# Substitutions in a minibinder against an Imm50 family immunity protein

The target was an Imm50 family immunity protein from Vibrio parahaemolyticus.

Target sequence: MRSLSINIINHELLMKAYGKWPSFHDAEVLSIGLSRQVGSELSSDARVVVNCFTTKTVNEGTVDFETVLDKNYAITFLFRGISNLYIDGFNHQNVIDDIEIDRQGEIFKVVFVSIFGVSSSFTCREIEVVSVRPMSDIQA

Starting binder sequence: MAELIGLNPEQSEELARELERHGIDPDAVLDEDYFIEISKDEDGNSLLVRVERDGELVAEFTIEV

All structures and outcomes described here were computed, and remain predictions that no experiment has verified.

1. Changing binder Ile36 to Val left predicted binding about the same as in the starting design, which remained the baseline. This residue, in the binder's first strand, made a backbone hydrogen bond with target Leu34 and rested its side chain against it. The smaller valine kept the bond but lost the packing, while binder Val65 gained a contact with target His92. Both side chains are β-branched and suit a strand, which may explain the tolerance.

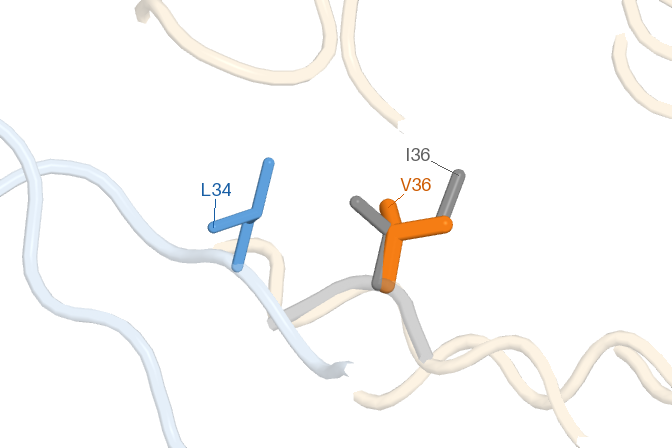
Ile36 to Val beside target Leu34, with the old side chain in gray, the new one in orange and the target in blue. The close-ups each come from a single predicted structure, whose polar contacts are dashed; the discussion ignores those that don't recur across predictions.

2. With Glu37 to Asp, the design was a far poorer predicted binder. The glutamate, also in the first strand, had hydrogen-bonded to target Ser31 and lain against Ser31 and Gly33. With aspartate, the binder could not be placed reliably on the target. The charge was unchanged, so the shorter reach or the lower strand propensity of aspartate was the likelier cause.

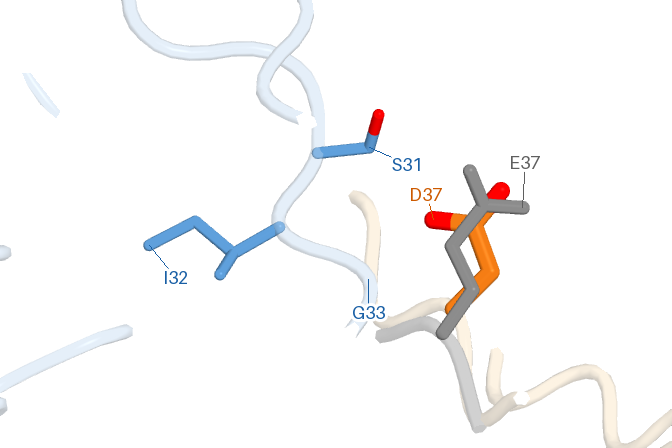
Glu37 to Asp, with target Ser31, Ile32 and Gly33.

3. Leu4 to Tyr together with Leu30 to Val made predicted binding much weaker. Both leucines sat in binder loops at the edge of the interface, Leu4 grazing target Leu34 and Leu30 grazing target Arg36. The variant had no well-defined bound position. Such light contacts did not explain so large a loss, and neither substitution could be singled out.

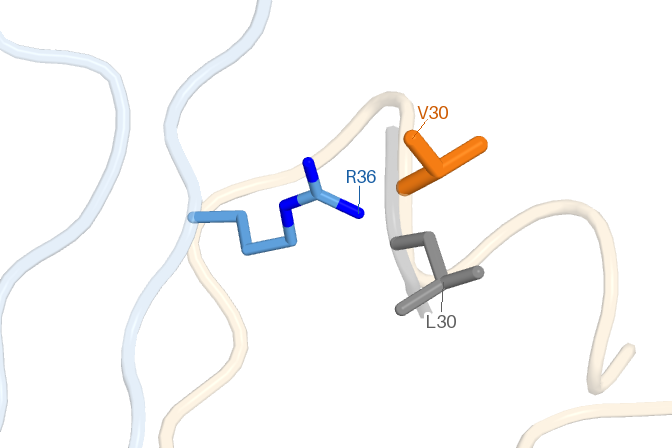
Leu30 to Val near target Arg36, with the variant laid onto the baseline pose.

4. The modelled interface deteriorated sharply when Glu3 to Leu was combined with Glu37 to Ala. Binder Glu3, in a loop, had made no lasting contact with the target, whereas alanine at position 37 could not supply the side-chain hydrogen bond to target Ser31. No dependable complex emerged. Variant 2 made the loss of Glu37 the natural suspect, although Leu3 may have contributed.

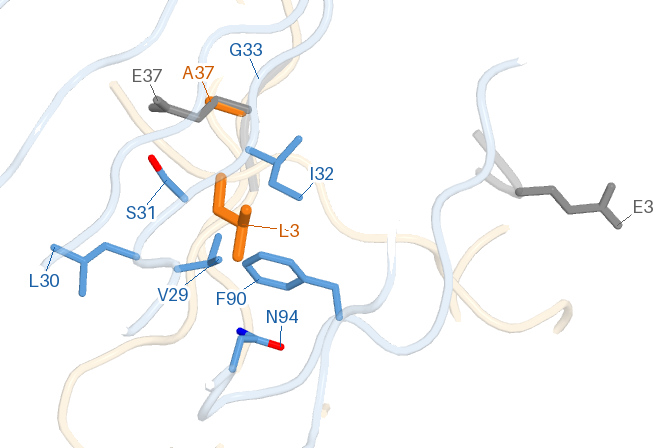
Glu37 to Ala and Glu3 to Leu laid onto the baseline pose, with target residues including Ser31, Gly33 and Phe90.

5. Ile36 to Tyr gave a poorer predicted binder. The backbone hydrogen bond to target Leu34 survived, but the side-chain packing against that residue disappeared. Valine had given up the same packing without penalty, so this loss alone was an insufficient explanation. More plausibly, the bulky aromatic ring fitted this strand position less well than a compact branched group.

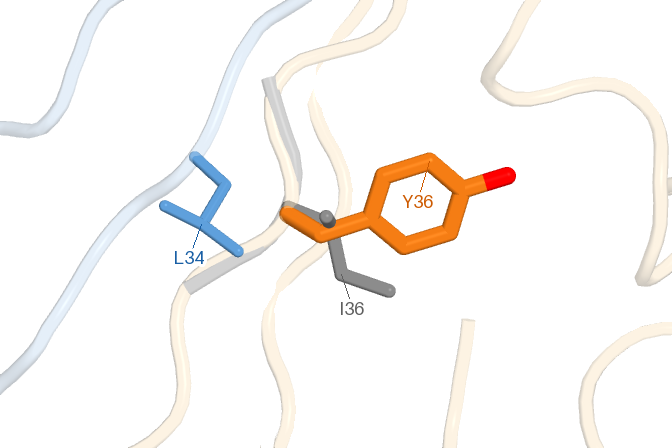
Ile36 to Tyr, with target Leu34.

6. Leu30 to Phe and Ser46 to Arg together strengthened predicted binding, and the variant became the baseline. Binder Phe30 only brushed target Arg36, as the leucine had, and position 46, in the second strand, had no persistent target contact before or after. The gains lay elsewhere: binder Gly6 formed a backbone hydrogen bond with target Phe90, and binder Val65 met target His92. The effect therefore seemed indirect and could not be assigned to either substitution.

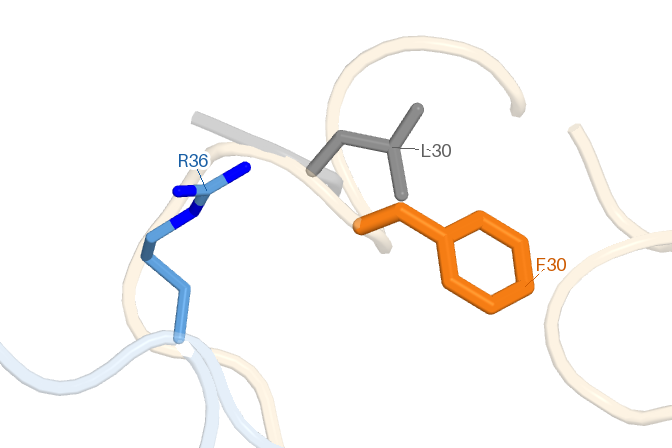
Leu30 to Phe, with target Arg36.

7. With Gly44 to Glu, the modelled interface improved, and the substitution was carried forward. Position 44 lay in the loop between the binder's first and second strands. Glycine had scarcely reached target His92, but glutamate lay against it, and binder Asp41 and Asp43 gained backbone hydrogen bonds to the same histidine. Binder Leu47 lost contact with target Asn91. The added side chain probably helped settle the loop around His92.

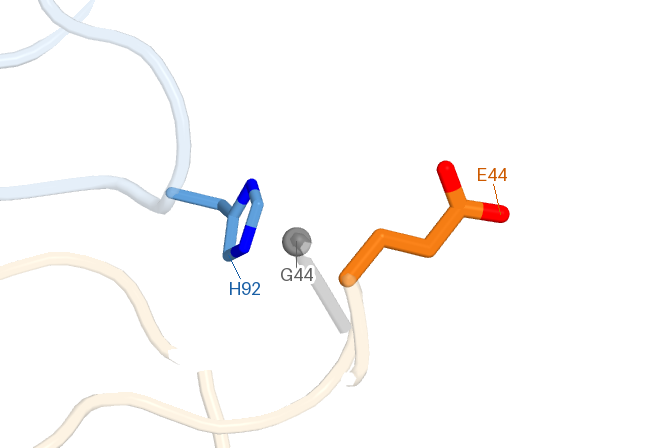
Gly44 to Glu, with target His92.

8. The variant carrying Phe35 to Ser and Asp41 to Glu was a much poorer predicted binder. In the first strand, Phe35 had covered target Gly33, Leu34, Ser35 and Arg47, whereas the small polar serine reached only Ser35. In the binder's loop, Glu41 lacked the backbone hydrogen bond that Asp41 had made to target His92, and Lys40 and Asp43 also let go of that histidine. A new backbone bond from Lys40 to target Leu30 did not compensate. Either damaged patch could have accounted for the result.

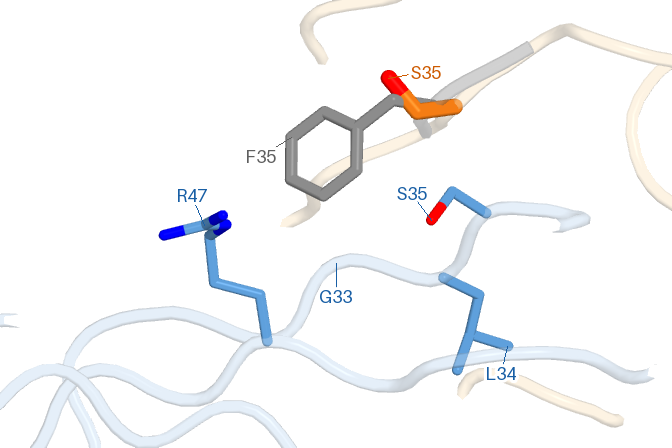
Phe35 to Ser, with target Gly33, Leu34, Ser35 and Arg47.

9. Tyr34 to Phe, paired with Glu44 to Gly, left predicted binding far weaker. With or without its hydroxyl, the ring at binder position 34 only skimmed target Leu34, Ser35 and Arg36. Glycine at position 44 retained little contact with target His92, and the backbone hydrogen bonds from binder Asp41 and Asp43 vanished. This mirrored variant 7 and pointed to the loss of Glu44, though a cost from Phe34 could not be excluded.

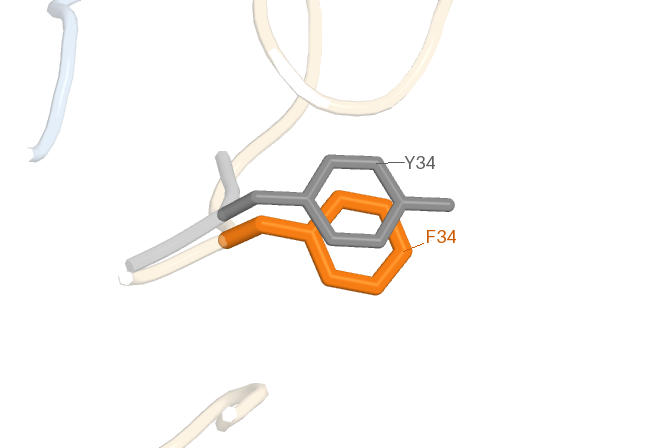
Tyr34 to Phe, with no target residue close enough to be drawn.

10. After Asn45 to Pro, the modelled interface deteriorated. The loop asparagine had no regular partner on the target, and proline made only glancing contact with target His92. Its binder neighbours changed more: Asp43 and Glu44 lost their hold on His92, and Ser39 left target Ser31. Binder Lys40 gained packing against target Glu28 and Leu30 and a backbone bond with the latter. Proline's restricted backbone apparently reshaped the loop at the expense of the histidine contacts.

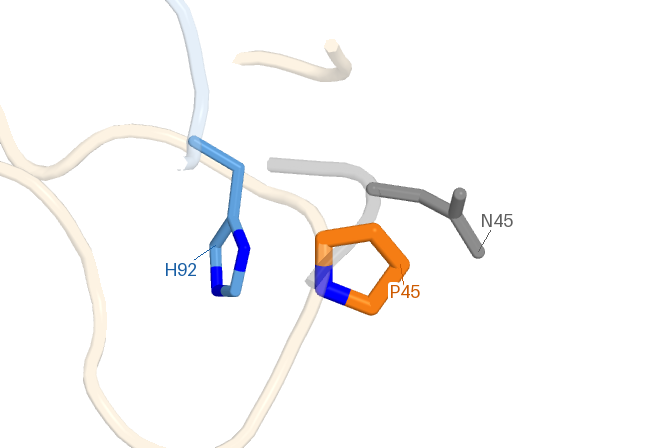
Asn45 to Pro, with target His92.

11. Glu32 to Asp, Glu37 to Pro and Leu47 to Arg jointly produced a far poorer predicted binder. In the baseline, Glu32 had reached from a loop to target Val38, Glu37 had bonded to target Ser31, and Leu47, in the second strand, had lain against target Phe90 and His92. The variant's placement was wholly uncertain. Proline tends to disrupt strands, and arginine brought charge to a nonpolar contact, but the individual costs were not separable.

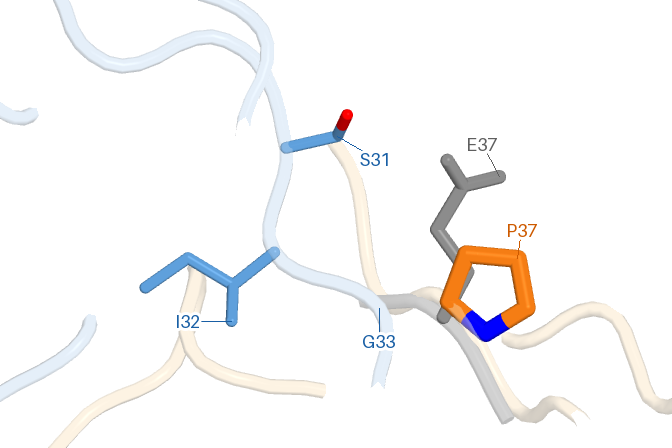
Glu37 to Pro laid onto the baseline pose, with target Ser31, Ile32 and Gly33.

12. Ile5 to Phe, Ile36 to Val and Ser39 to Ala gave a better predicted binder, and all three entered the baseline. In its loop, Ile5 had touched target Leu34, and the larger phenylalanine extended to target Ile32 as well. Val36 kept the backbone bond with target Leu34, and Ala39 kept the contact with target Ser31. Elsewhere, binder Phe30 reached target Leu34 and binder Lys40 formed a backbone bond with target Leu30, while binder Asp43 lost its bond to target His92. Wider hydrophobic coverage by Phe5 was a reasonable explanation, but it was never tested alone.

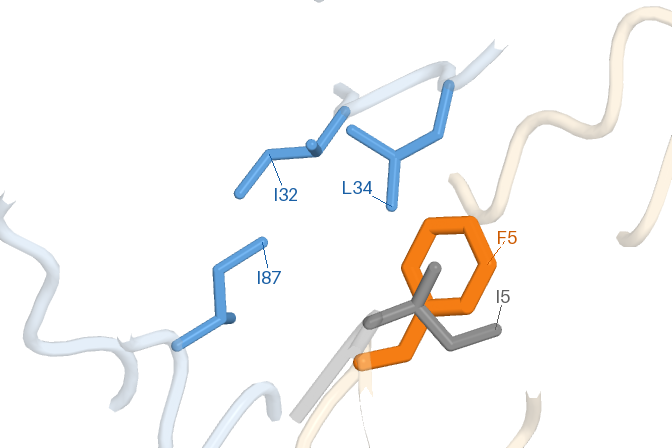
Ile5 to Phe, with target Ile32, Leu34 and Ile87.

13. Glu20 to Arg made no appreciable difference to predicted binding and was not retained. The position lay in the binder's first helix, and neither side chain engaged the target consistently. Reversing the charge presumably mattered little because it was outside the interface.

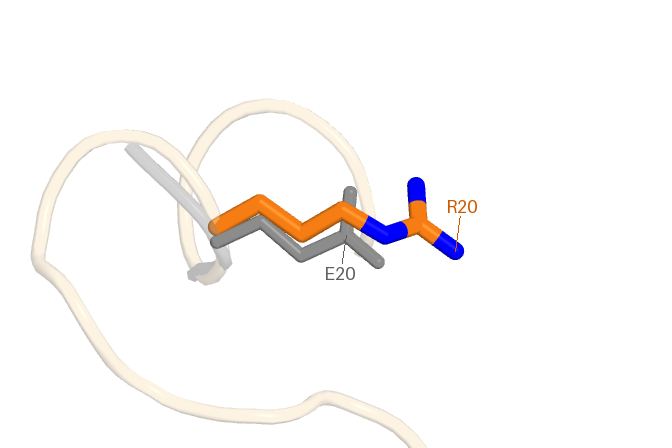
Glu20 to Arg, with no target residue near enough to be shown.

14. Asn45 to Pro, repeated on the newer baseline, again weakened predicted binding. Proline lightly touched target His92, where asparagine had made no stable contact, and binder Glu44 lost its packing against that histidine. Binder Gly6 gained a backbone bond with target Gly89, and binder Lys40 met target Glu28 and Leu30. The loss shared by both proline variants was the Glu44 contact, suggesting that it mattered more than those gained.

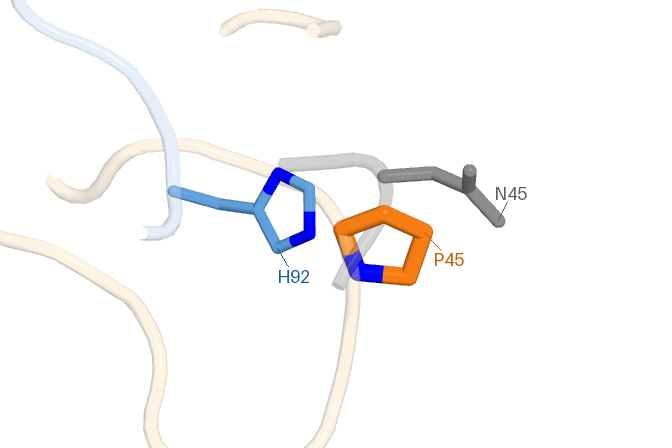
Asn45 to Pro, shown beside target His92.

15. Leu4 to Pro improved the modelled interface and was adopted. Both leucine and proline lay against target Leu34, and the only other change was that binder Phe30 lost its contact with that residue. The contacts thus did not explain the gain. Proline may have stiffened the binder's N-terminal loop in a useful shape while preserving a nonpolar surface.

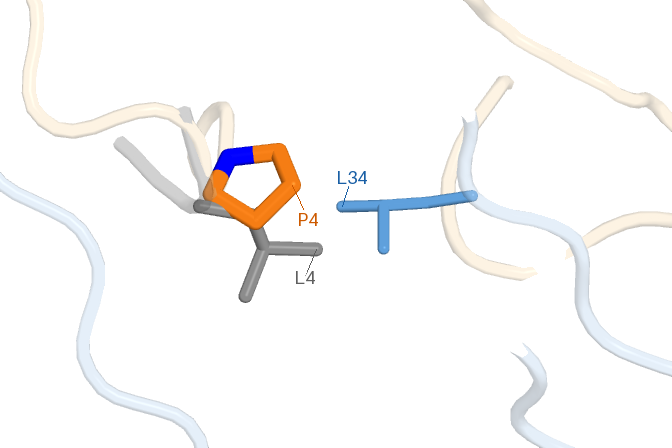
Leu4 to Pro, with target Leu34.

16. With Gly6 to Ala, predicted binding became much weaker. The glycine, in the same binder loop, had made faint contact with target Ile87, Asp88 and Gly89, and the alanine variant yielded no trustworthy binding arrangement. There may have been no room for even a methyl group, or the loop may have needed backbone angles that only glycine adopts easily.

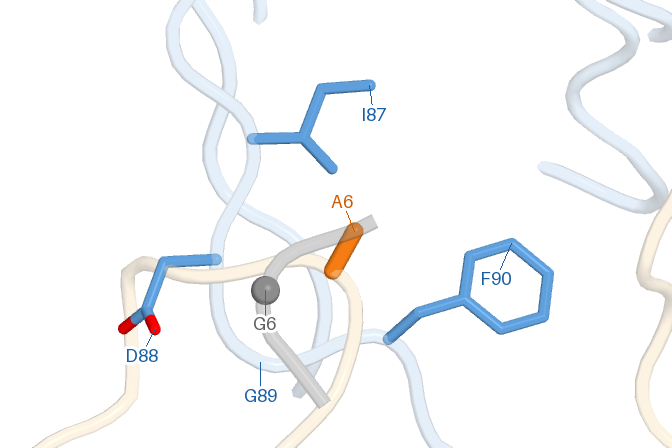
Gly6 to Ala laid onto the baseline pose, with target Ile87, Asp88, Gly89 and Phe90.

17. Combining Gly6 to Pro, Glu37 to Ser and Asp43 to Tyr caused the modelled interface to deteriorate severely. Gly6 had lain beside target Ile87 through Gly89, Glu37 had engaged target Ser31 and Gly33, and Asp43 in this baseline again made a backbone bond to target His92. The variant could not be positioned with confidence. Positions 6 and 37 had each proved sensitive alone, so the result said little about Tyr43.

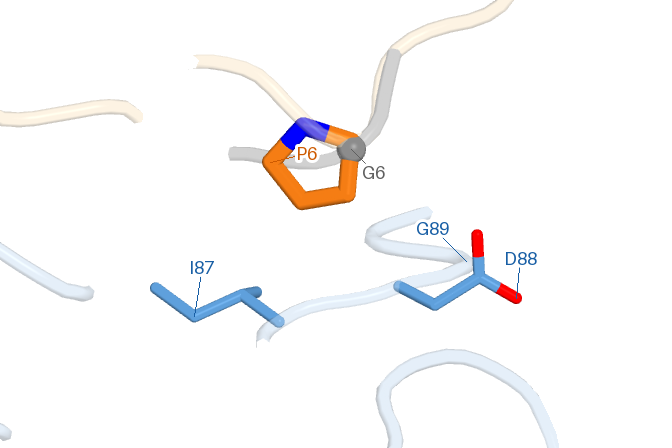
Gly6 to Pro laid onto the baseline pose, with target Ile87, Asp88 and Gly89.

18. Glu37 to Tyr made the design a far poorer predicted binder. The glutamate's hydrogen bond to target Ser31 and its packing over Ser31 and Gly33 gave way to an ill-defined complex. Since a shorter acid and a larger aromatic had each fared badly, the site appeared to need glutamate's particular combination of length, flexibility and hydrogen bonding.

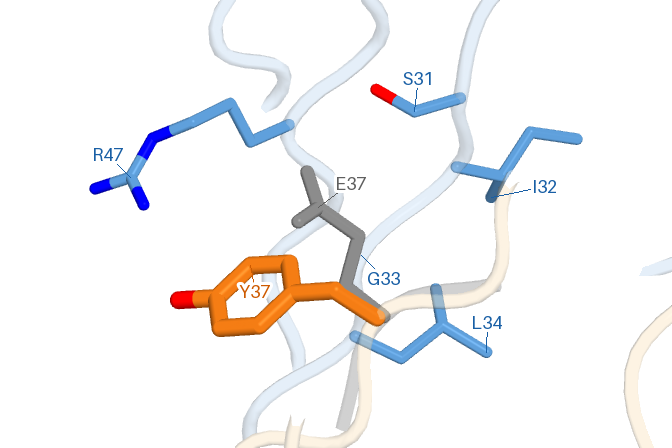
Glu37 to Tyr laid onto the baseline pose, with target Ser31, Ile32, Gly33, Leu34 and Arg47.

19. Asp31 to Glu left the design an equally good predicted binder, and the baseline stood. The aspartate, in a binder loop, had only just reached target Arg36, while the longer glutamate formed a salt bridge with it. Ion pairs at the rim of an interface often repay little more than the cost of shedding water and ordering their side chains, which may have been the case here.

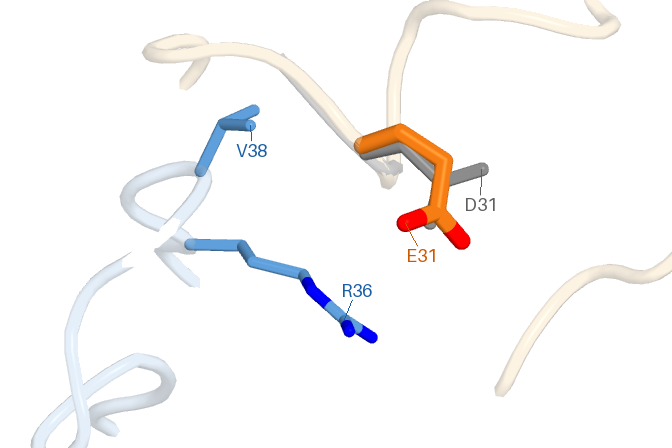
Asp31 to Glu, with target Arg36 and Val38.

The best design overall was variant 15, a far better predicted binder than the starting design, with a confidently modelled interface. It carried Leu4 to Pro, Ile5 to Phe, Leu30 to Phe, Ile36 to Val, Ser39 to Ala, Gly44 to Glu and Ser46 to Arg.

Final binder sequence: MAEPFGLNPEQSEELARELERHGIDPDAVFDEDYFVEIAKDEDENRLLVRVERDGELVAEFTIEV

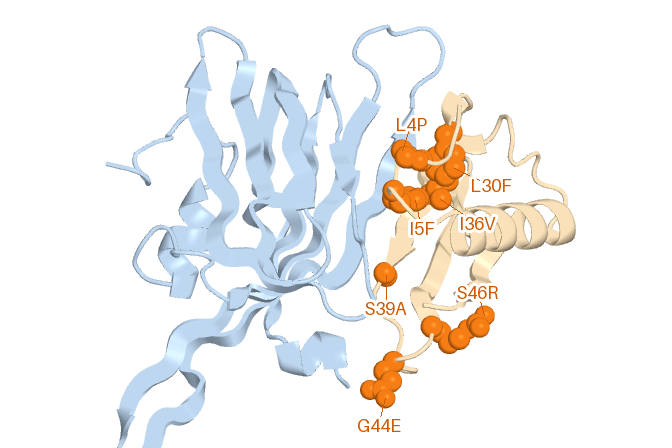
The whole final complex, with the target in pale blue, the binder in pale orange and the side chains that differ from the start as orange spheres.

Against this target, the predictions favored a binder strand paired with the target's strand, through backbone hydrogen bonds from binder Val36, Ile38 and Lys40 to target Leu34, Ile32 and Leu30, respectively. Along the binder strand, they favored glutamate at 37 to reach target Ser31, and valine or isoleucine over tyrosine at 36. Nonpolar side chains flanked this pairing: binder Phe35 spread from target Gly33 to Ser35 and onto Arg47, binder Pro4 and Phe5 covered target Leu34, and binder Ile38 and Leu47 met target Phe90. Support for those phenylalanines came only from combined substitutions.

Beyond the strand, the predictions favored a binder loop gathered around target His92, with glutamate at 44, backbone hydrogen bonds from Asp41 and Asp43, and Lys40 also forming a salt bridge with target Glu28. They disfavored replacing binder Glu37 or Gly6, returning position 44 to glycine, and placing proline at 45. Reversing a charge on the binder's helix or adding a salt bridge to target Arg36 brought no predicted benefit.